# A nanobody against an SRPBCC domain-containing protein

The surface this nanobody covers on its target, an SRPBCC domain-containing protein, is built from helices, strands and loops. It mixes aromatic and other hydrophobic side chains with polar and acidic ones. All structures and binding outcomes here are computed predictions, not laboratory measurements.

Target: MADINHRITIKASAKKIYELIATKEGIQKWLTKEDGWKIKGKENLGDTLLFYFGENHHEMRVSKLETNKEVKWDCTVGHPEWIGTSVTFIIESKGDENILHFAHKGWTKQTNFFKQCNQVWEGSLIDIKNVVEAK

Starting nanobody: QVQLVESGGGLVQAEGSLRLSCLVSGDFLSDLTSGWYRQAPGKQREFVARIDYRGKITYADSVRGRFTISKDNSKKTLYLQMGSLQPEDTAVYYCRLSFMRSYWGQGTQVTVSS

Co-folded model of the target and the binder:
Amino acid sequence: MADINHRITIKASAKKIYELIATKEGIQKWLTKEDGWKIKGKENLGDTLLFYFGENHHEMRVSKLETNKEVKWDCTVGHPEWIGTSVTFIIESKGDENILHFAHKGWTKQTNFFKQCNQVWEGSLIDIKNVVEAK
Amino acid sequence: QVQLVESGGGLVQAEGSLRLSCLVSGDFLSDLTSGWYRQAPGKQREFVARIDYRGKITYADSVRGRFTISKDNSKKTLYLQMGSLQPEDTAVYYCRLSFMRSYWGQGTQVTVSS
Repeated sequence: MADINHRITIKASAKKIYELIATKEGIQKWLTKEDGWKIKGKENLGDTLLFYFGENHHEMRVSKLETNKEVKWDCTVGHPEWIGTSVTFIIESKGDENILHFAHKGWTKQTNFFKQCNQVWEGSLIDIKNVVEAK
Repeated sequence: QVQLVESGGGLVQAEGSLRLSCLVSGDFLSDLTSGWYRQAPGKQREFVARIDYRGKITYADSVRGRFTISKDNSKKTLYLQMGSLQPEDTAVYYCRLSFMRSYWGQGTQVTVSS
């Protein structure tokens, strides 16, 4: 079992960072838009977010929401290597800044797909930082 | 880094056949949705065929029954077998891999003479 881990320091309030990772509107601001990309479903605790990439989709159940501190998604439907994994975002205060800790946990193997997702997630954290610091 | 190299394009007579190939770096072909798009001069790039990461195949209506998409993960190659070609199929054909981001090849020219 393997985990993807990243962290990034962001000069913005925990509230602004949380809004980008906890709401459909926020998530859409930092994900790359491709043909047919959409977010559907609900973002409340216990609900499912549906991420569409054309005809493909992933269902991510919202398994933890701690306002301004933590968001967790569990993958229930999607790519075979994602099913059973979880994504976590944790906001840690550090003086005037916040550290965003990212993990995508529970991979069975470190496949080439794992390595590609690792790179994509790293870029996603940079995108989050750029969006929230630009206002 | 994902790299895609198309080949197999060229000039062919109407009703002819061509087989396009897309060589994919690493093992990404088996893990990502893969497909073919095309762009004719003065037109927008359009969908041709796709194999998603679960293996489901989808074709554009304009090519259904004439084109066959396939892949060989051991050879890291995505294929497009094009039959019954018409002048309207003239375009640059692009290989695409995608999950959260898209990766595109440089394209290969297919020209169908009447």

Residues are numbered sequentially along each chain, not by an antibody scheme. Each variant is made from the running best and compared with it. Changes are always in the binder, whose binding loops are CDR1, CDR2 and CDR3.

## Around the target's Asn56 and Phe113

Q: True or false: T33N with R54L strengthens predicted binding.

A: True, it improves, and both changes carry forward. In CDR1, Thr33 hydrogen-bonds to target Asn56, whereas Asn33 only grazes target Phe53. In CDR2, Arg54 has no consistent partner, while Leu54 brushes Asn56. The binder's Asp52 takes over hydrogen bonding to Asn56. Neither change can be credited alone.

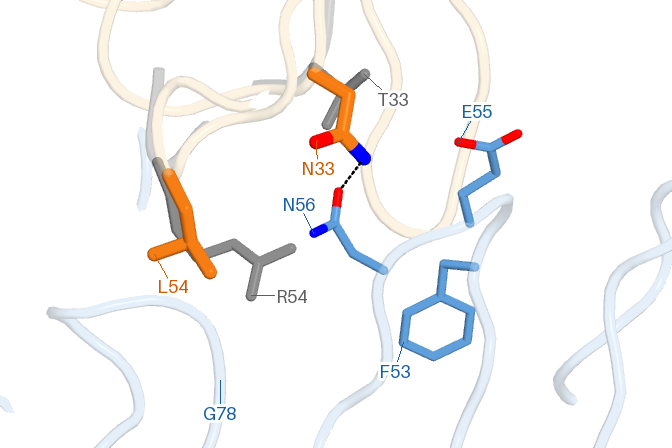
T33N and R54L, with old side chains gray, new ones orange, and target residues including Phe53 and Asn56 blue. Only one of the repeated predictions is pictured each time, with dashes for its possible hydrogen bonds; the description keeps to bonds found in a majority of the models.

Q: Is D31E with Y103L likely to strengthen binding?

A: No, it probably weakens it greatly. Asp31 in CDR1 rests against target Phe113, and Tyr103 in CDR3 skims target Val120. With a longer acid at one site and no ring at the other, the binder cannot be placed reliably.

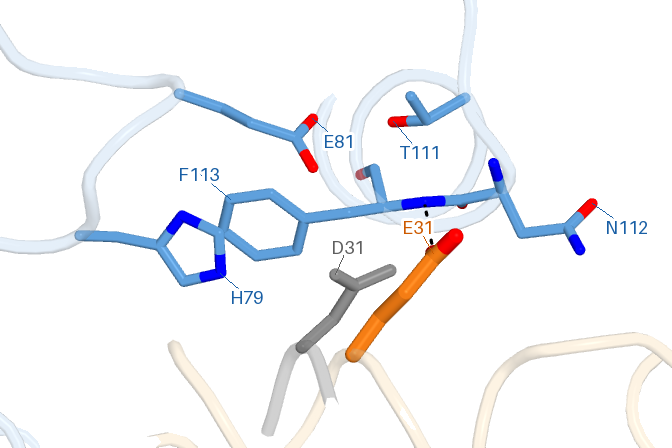
D31E near target His79, Asn112 and Phe113.

Q: Does D31N with F99T improve predicted binding?

A: No, it makes it worse. Asn31 leaves target Phe113 and hydrogen-bonds to Gln116. In CDR3, Phe99 nestles among target Phe53, His58, Trp82 and Phe113, while Thr99 offers just a backbone hydrogen bond to Trp37. The polar gains probably cannot repay the lost hydrophobic packing.

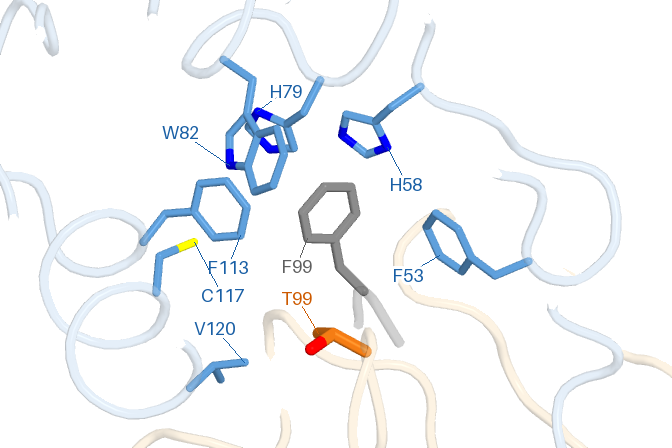
F99T among target Phe53, His58, Trp82 and Phe113.

## CDR2 and CDR3 at the target surface

Q: Would R50G be a gain or a loss for predicted binding?

A: A loss. Neither residue at this CDR2 position holds a steady target contact, and the binder's Arg96 and Ser98 actually gain packing against target Phe53. The contacts do not explain this result.

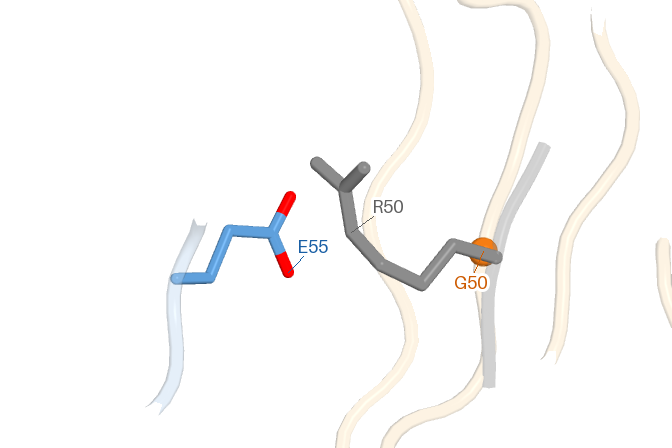
R50G beside target Glu55.

Q: Does F99W render the binder less effective?

A: Yes, it is predicted to be less effective. Phenylalanine sits among the target's aromatic rings, but tryptophan leaves the binding arrangement uncertain. Its larger double ring may be too bulky for the space.

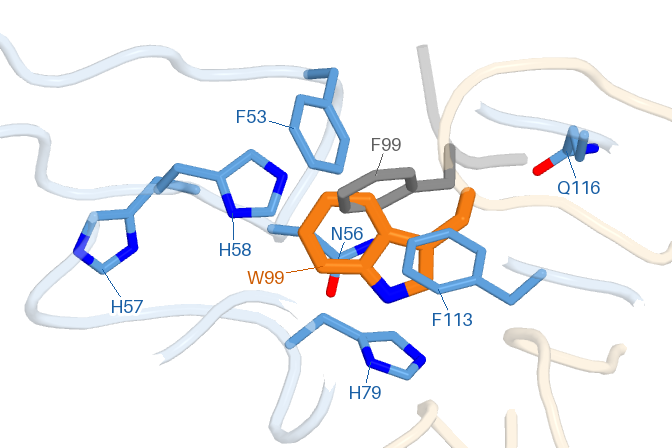
F99W with target Phe53, His58, His79 and Phe113.

Q: True or false: D52E with S98K strengthens predicted binding.

A: False; it gets much weaker. Asp52 hydrogen-bonds to target Asn56, and Ser98 in CDR3 lightly meets target Trp37. The variant gives no trustworthy complex, perhaps because longer side chains fit poorly at one or both sites.

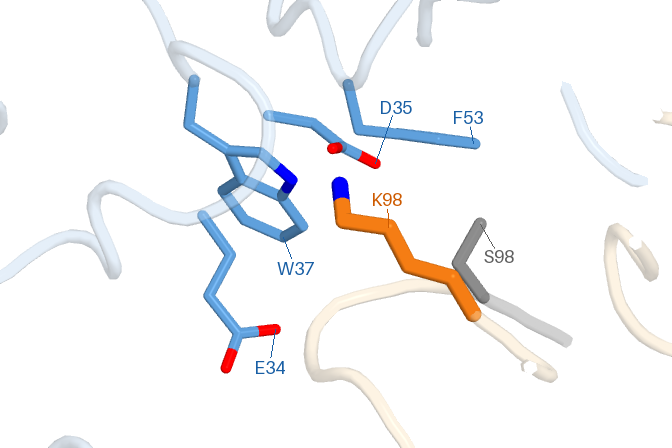
S98K near target Glu34, Asp35 and Trp37.

Q: Is F99N with Y103T likely to strengthen binding?

A: No, a large drop is predicted. Small polar residues replace the Phe99 ring in the target's aromatic cluster and the Tyr103 ring near target Val120. No dependable fit emerges, plausibly for lack of hydrophobic surface.

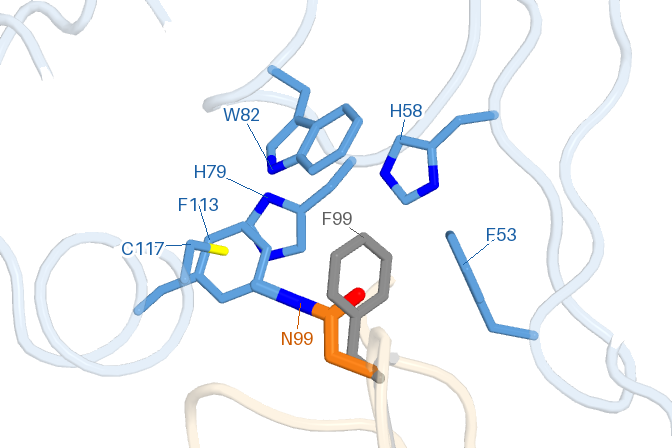
F99N among target Phe53, Trp82 and Phe113.

Q: Does S102R with Y103R improve predicted binding?

A: No, it makes it far worse. The original CDR3 residues only brush target Glu34 and Val120, respectively, and the new contacts cannot be assigned. Arginine can pair with an acid like Glu34, but here bulk or crowded positive charge may outweigh that attraction.

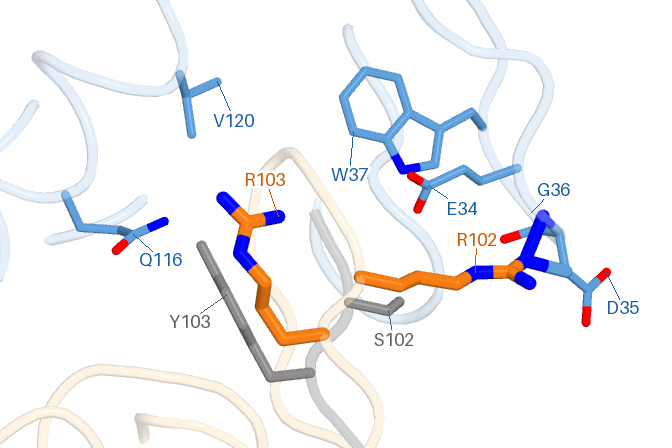
S102R and Y103R with target Glu34, Asp35 and Val120.

## Facing the target's His79, Phe113 and Gln116

Q: Would Y53H be a gain or a loss for predicted binding?

A: Neither one, so the running best keeps Tyr53. This CDR2 tyrosine hydrogen-bonds to target His58 and the backbone of His79, and also leans on His79. Histidine packs against target Phe53 and His79 without those bonds, suggesting that they are dispensable.

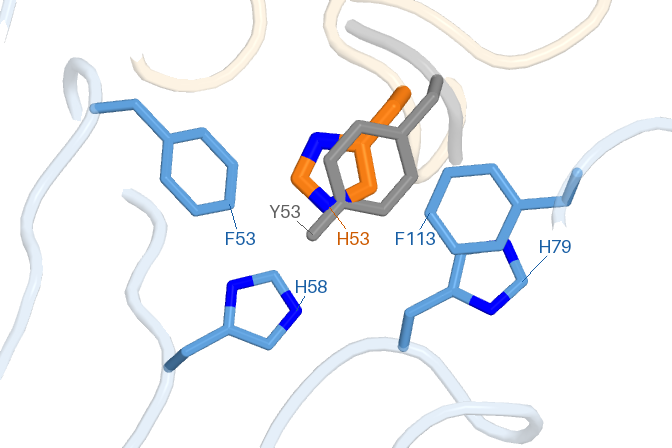
Y53H near target Phe53, His58 and His79, with the old binder laid onto the new pose.

Q: Does D31L with R96K render the binder less effective?

A: Yes, predicted binding is weaker. Leu31 lies against target Phe113, as Asp31 does. In CDR3, Arg96 grazes target Glu34 and Trp37, while Lys96 forms salt bridges with Glu34 and Asp35. These apparently favorable contacts leave the loss unexplained.

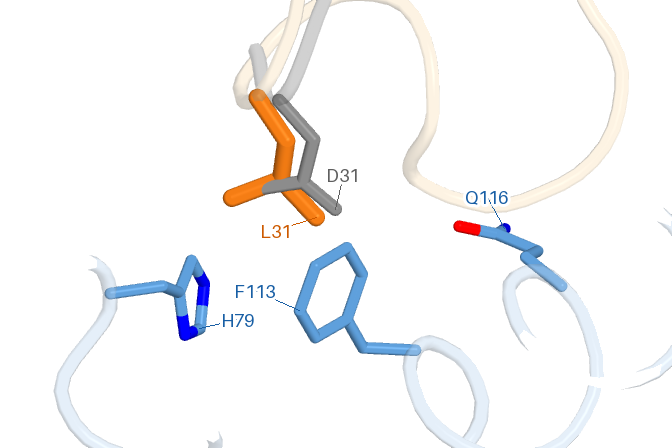
D31L near target His79, Phe113 and Gln116, with the old binder superimposed on the new pose.

Q: True or false: F28H with Y53N strengthens predicted binding.

A: False; it gets weaker. Phe28 in CDR1 rests on target Gln116, and Tyr53 engages target His58 and His79. With smaller, more polar replacements, the binder's placement becomes uncertain, possibly through lost packing.

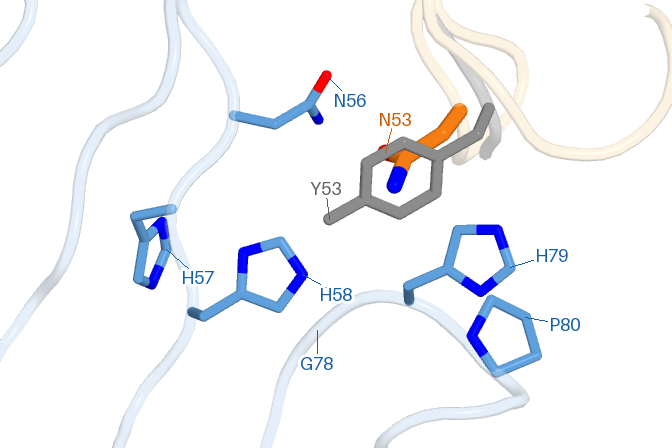
Y53N near target His58 and His79, with the variant laid onto the earlier design's pose.

Q: Is Y53F with F99Q likely to strengthen binding?

A: No, it probably weakens it severely, and no convincing complex forms. Position 53 loses its hydroxyl, and position 99 trades its packed ring for an amide. Since Y53H sheds the tyrosine's hydrogen bonds at no clear cost, Gln99 is the likelier cause.

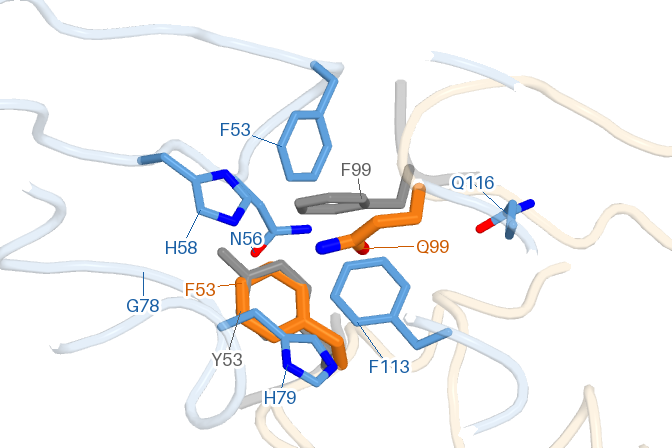
F99Q and Y53F with target Phe53, His58, His79 and Phe113.

Q: Does L32V with Y53H improve predicted binding?

A: No, it worsens it. Leu32 in CDR1 skims target Phe113 and Gln116; valine reaches only Gln116. His53 packs against target Phe53 but loses His79. The binder's Met100 also loses target Trp82, although Asp27 and Leu54 gain contacts with target Asn112 and Asn56. Y53H alone is roughly neutral, which points to the shorter valine or the combination.

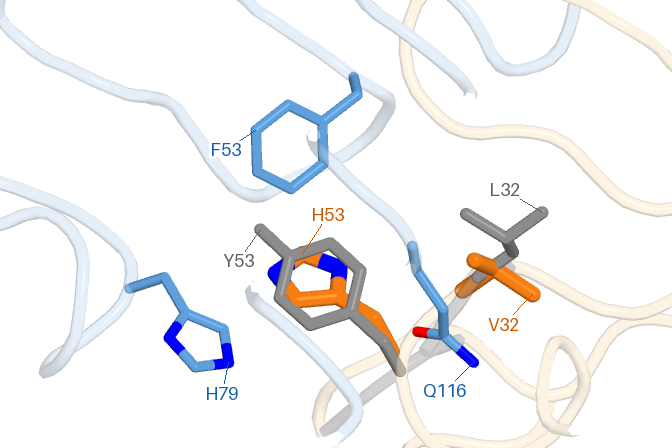
Y53H and L32V with target Phe53, His79 and Gln116, the old binder overlaid on the new pose.

Q: Would L32Y with F99D be a gain or a loss for predicted binding?

A: A large loss, with no reliable bound arrangement. Tyrosine adds bulk where Leu32 lightly meets target Phe113 and Gln116. Aspartate brings a charge into the aromatic surroundings of Phe99, where giving up its water is probably costly.

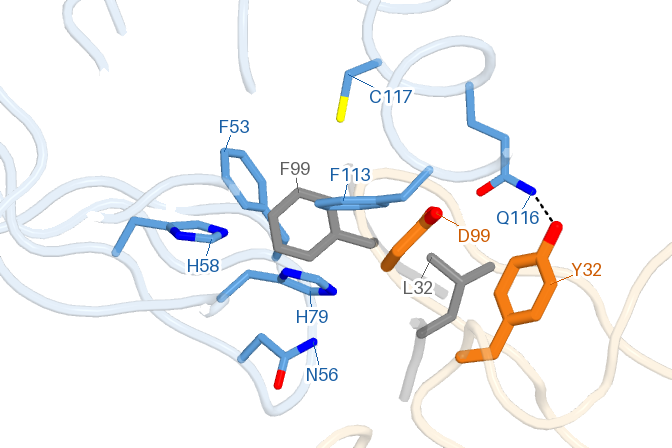
F99D and L32Y near target Phe53, Phe113 and Gln116.

## The target's Thr32 loop and neighboring surfaces

Q: Does S102G render the binder less effective?

A: No, it is predicted to be more effective, and Gly102 joins the running best. Ser102 brushes target Glu34, while glycine brushes Thr32. The binder's Arg96 gains a hydrogen bond to Thr32, and Leu54 settles against target Asn56. Glycine's flexibility may let CDR3 seat better.

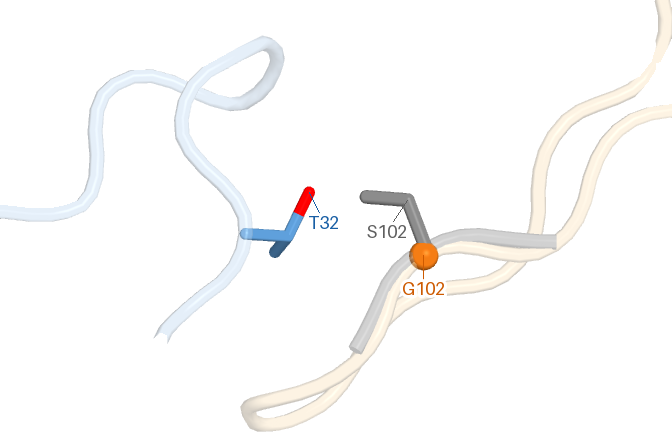
S102G beside target Thr32, with the old binder laid onto the new pose.

Q: True or false: Y53I with F99L strengthens predicted binding.

A: True, it improves, and both changes are kept. In the running best, Tyr53 packs against target Phe53, Asn56, His58 and His79; isoleucine retains Phe53 and His79. Leu99 keeps target Phe113 and Cys117 but exchanges Phe53, His58 and Trp82 for Trp37 and Val120.

Elsewhere, binder Asn33 gains a hydrogen bond to the target's Phe53 backbone, binder Tyr37 and Arg50 meet target Glu34 and Asp35, and binder Phe28 loses target Gln119. The pair seems to preserve hydrophobic packing while allowing a better overall fit, though their contributions cannot be separated.

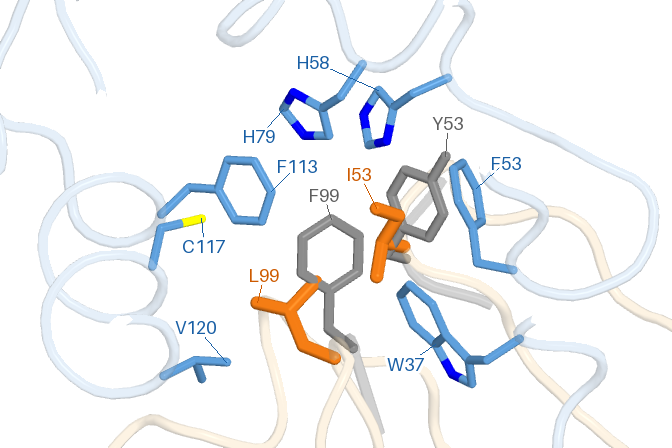
F99L and Y53I among target Trp37, Phe53, His79, Phe113 and Val120.

Q: Is F28M likely to strengthen binding?

A: Yes, likely, and it becomes the running best. Methionine touches target Gln116 more lightly than phenylalanine does, but binder Asp27 gains a backbone hydrogen bond to target Asn112, and binder Ser98 packs against target Asp35. The benefit may be indirect, with a flexible side chain letting other residues settle.

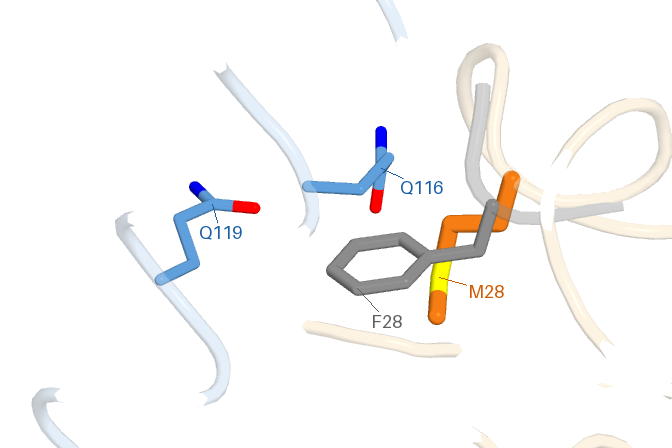
F28M beside target Gln116 and Gln119.

## The whole interface

The overall best carries F28M, T33N, Y53I, R54L, F99L and S102G. It is predicted to bind far better than the starting nanobody, with a confidently modelled interface.

Final nanobody: QVQLVESGGGLVQAEGSLRLSCLVSGDMLSDLNSGWYRQAPGKQREFVARIDILGKITYADSVRGRFTISKDNSKKTLYLQMGSLQPEDTAVYYCRLSLMRGYWGQGTQVTVSS

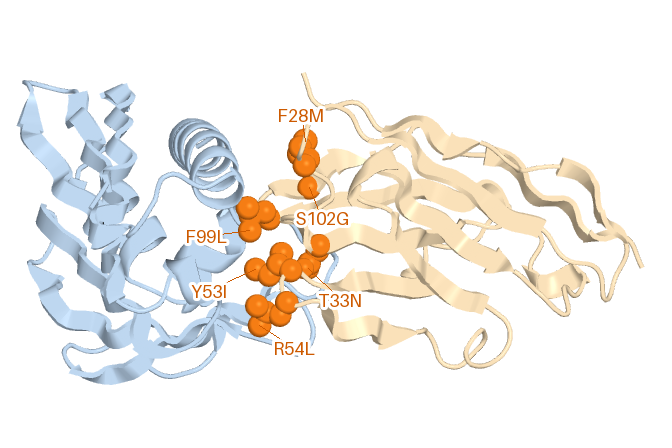
The final complex, with the target pale blue, the binder pale orange and side chains that differ from the start as orange spheres.

The predictions favor a hydrophobic CDR3 center, where binder Leu99 and Met100 together cover target Trp37, Phe113, Cys117, Val120 and Trp121. In CDR2, they favor nonpolar Ile53 and Leu54 against target Phe53 and His79, with the short Asp52 hydrogen-bonding to target Asn56. In CDR1, Asp31 and Leu32 meet the target helix bearing Asn112 and Gln116, with flexible Met28 alongside.

Around this core, positive side chains meet the target's acids: binder Arg50 pairs with Asp35, Arg96 with Glu34 and Asp35, and Arg101 with Asp127. Glycine is favored at binder position 102.

The predictions argue against tryptophan at binder position 99 and glycine at 50. With less certainty, because the changes come in pairs, they also disfavor polar or charged residues at 99, longer side chains at 52 and 98, arginines at 102 and 103, and the tested replacements for Asp31, Leu32 and Tyr103.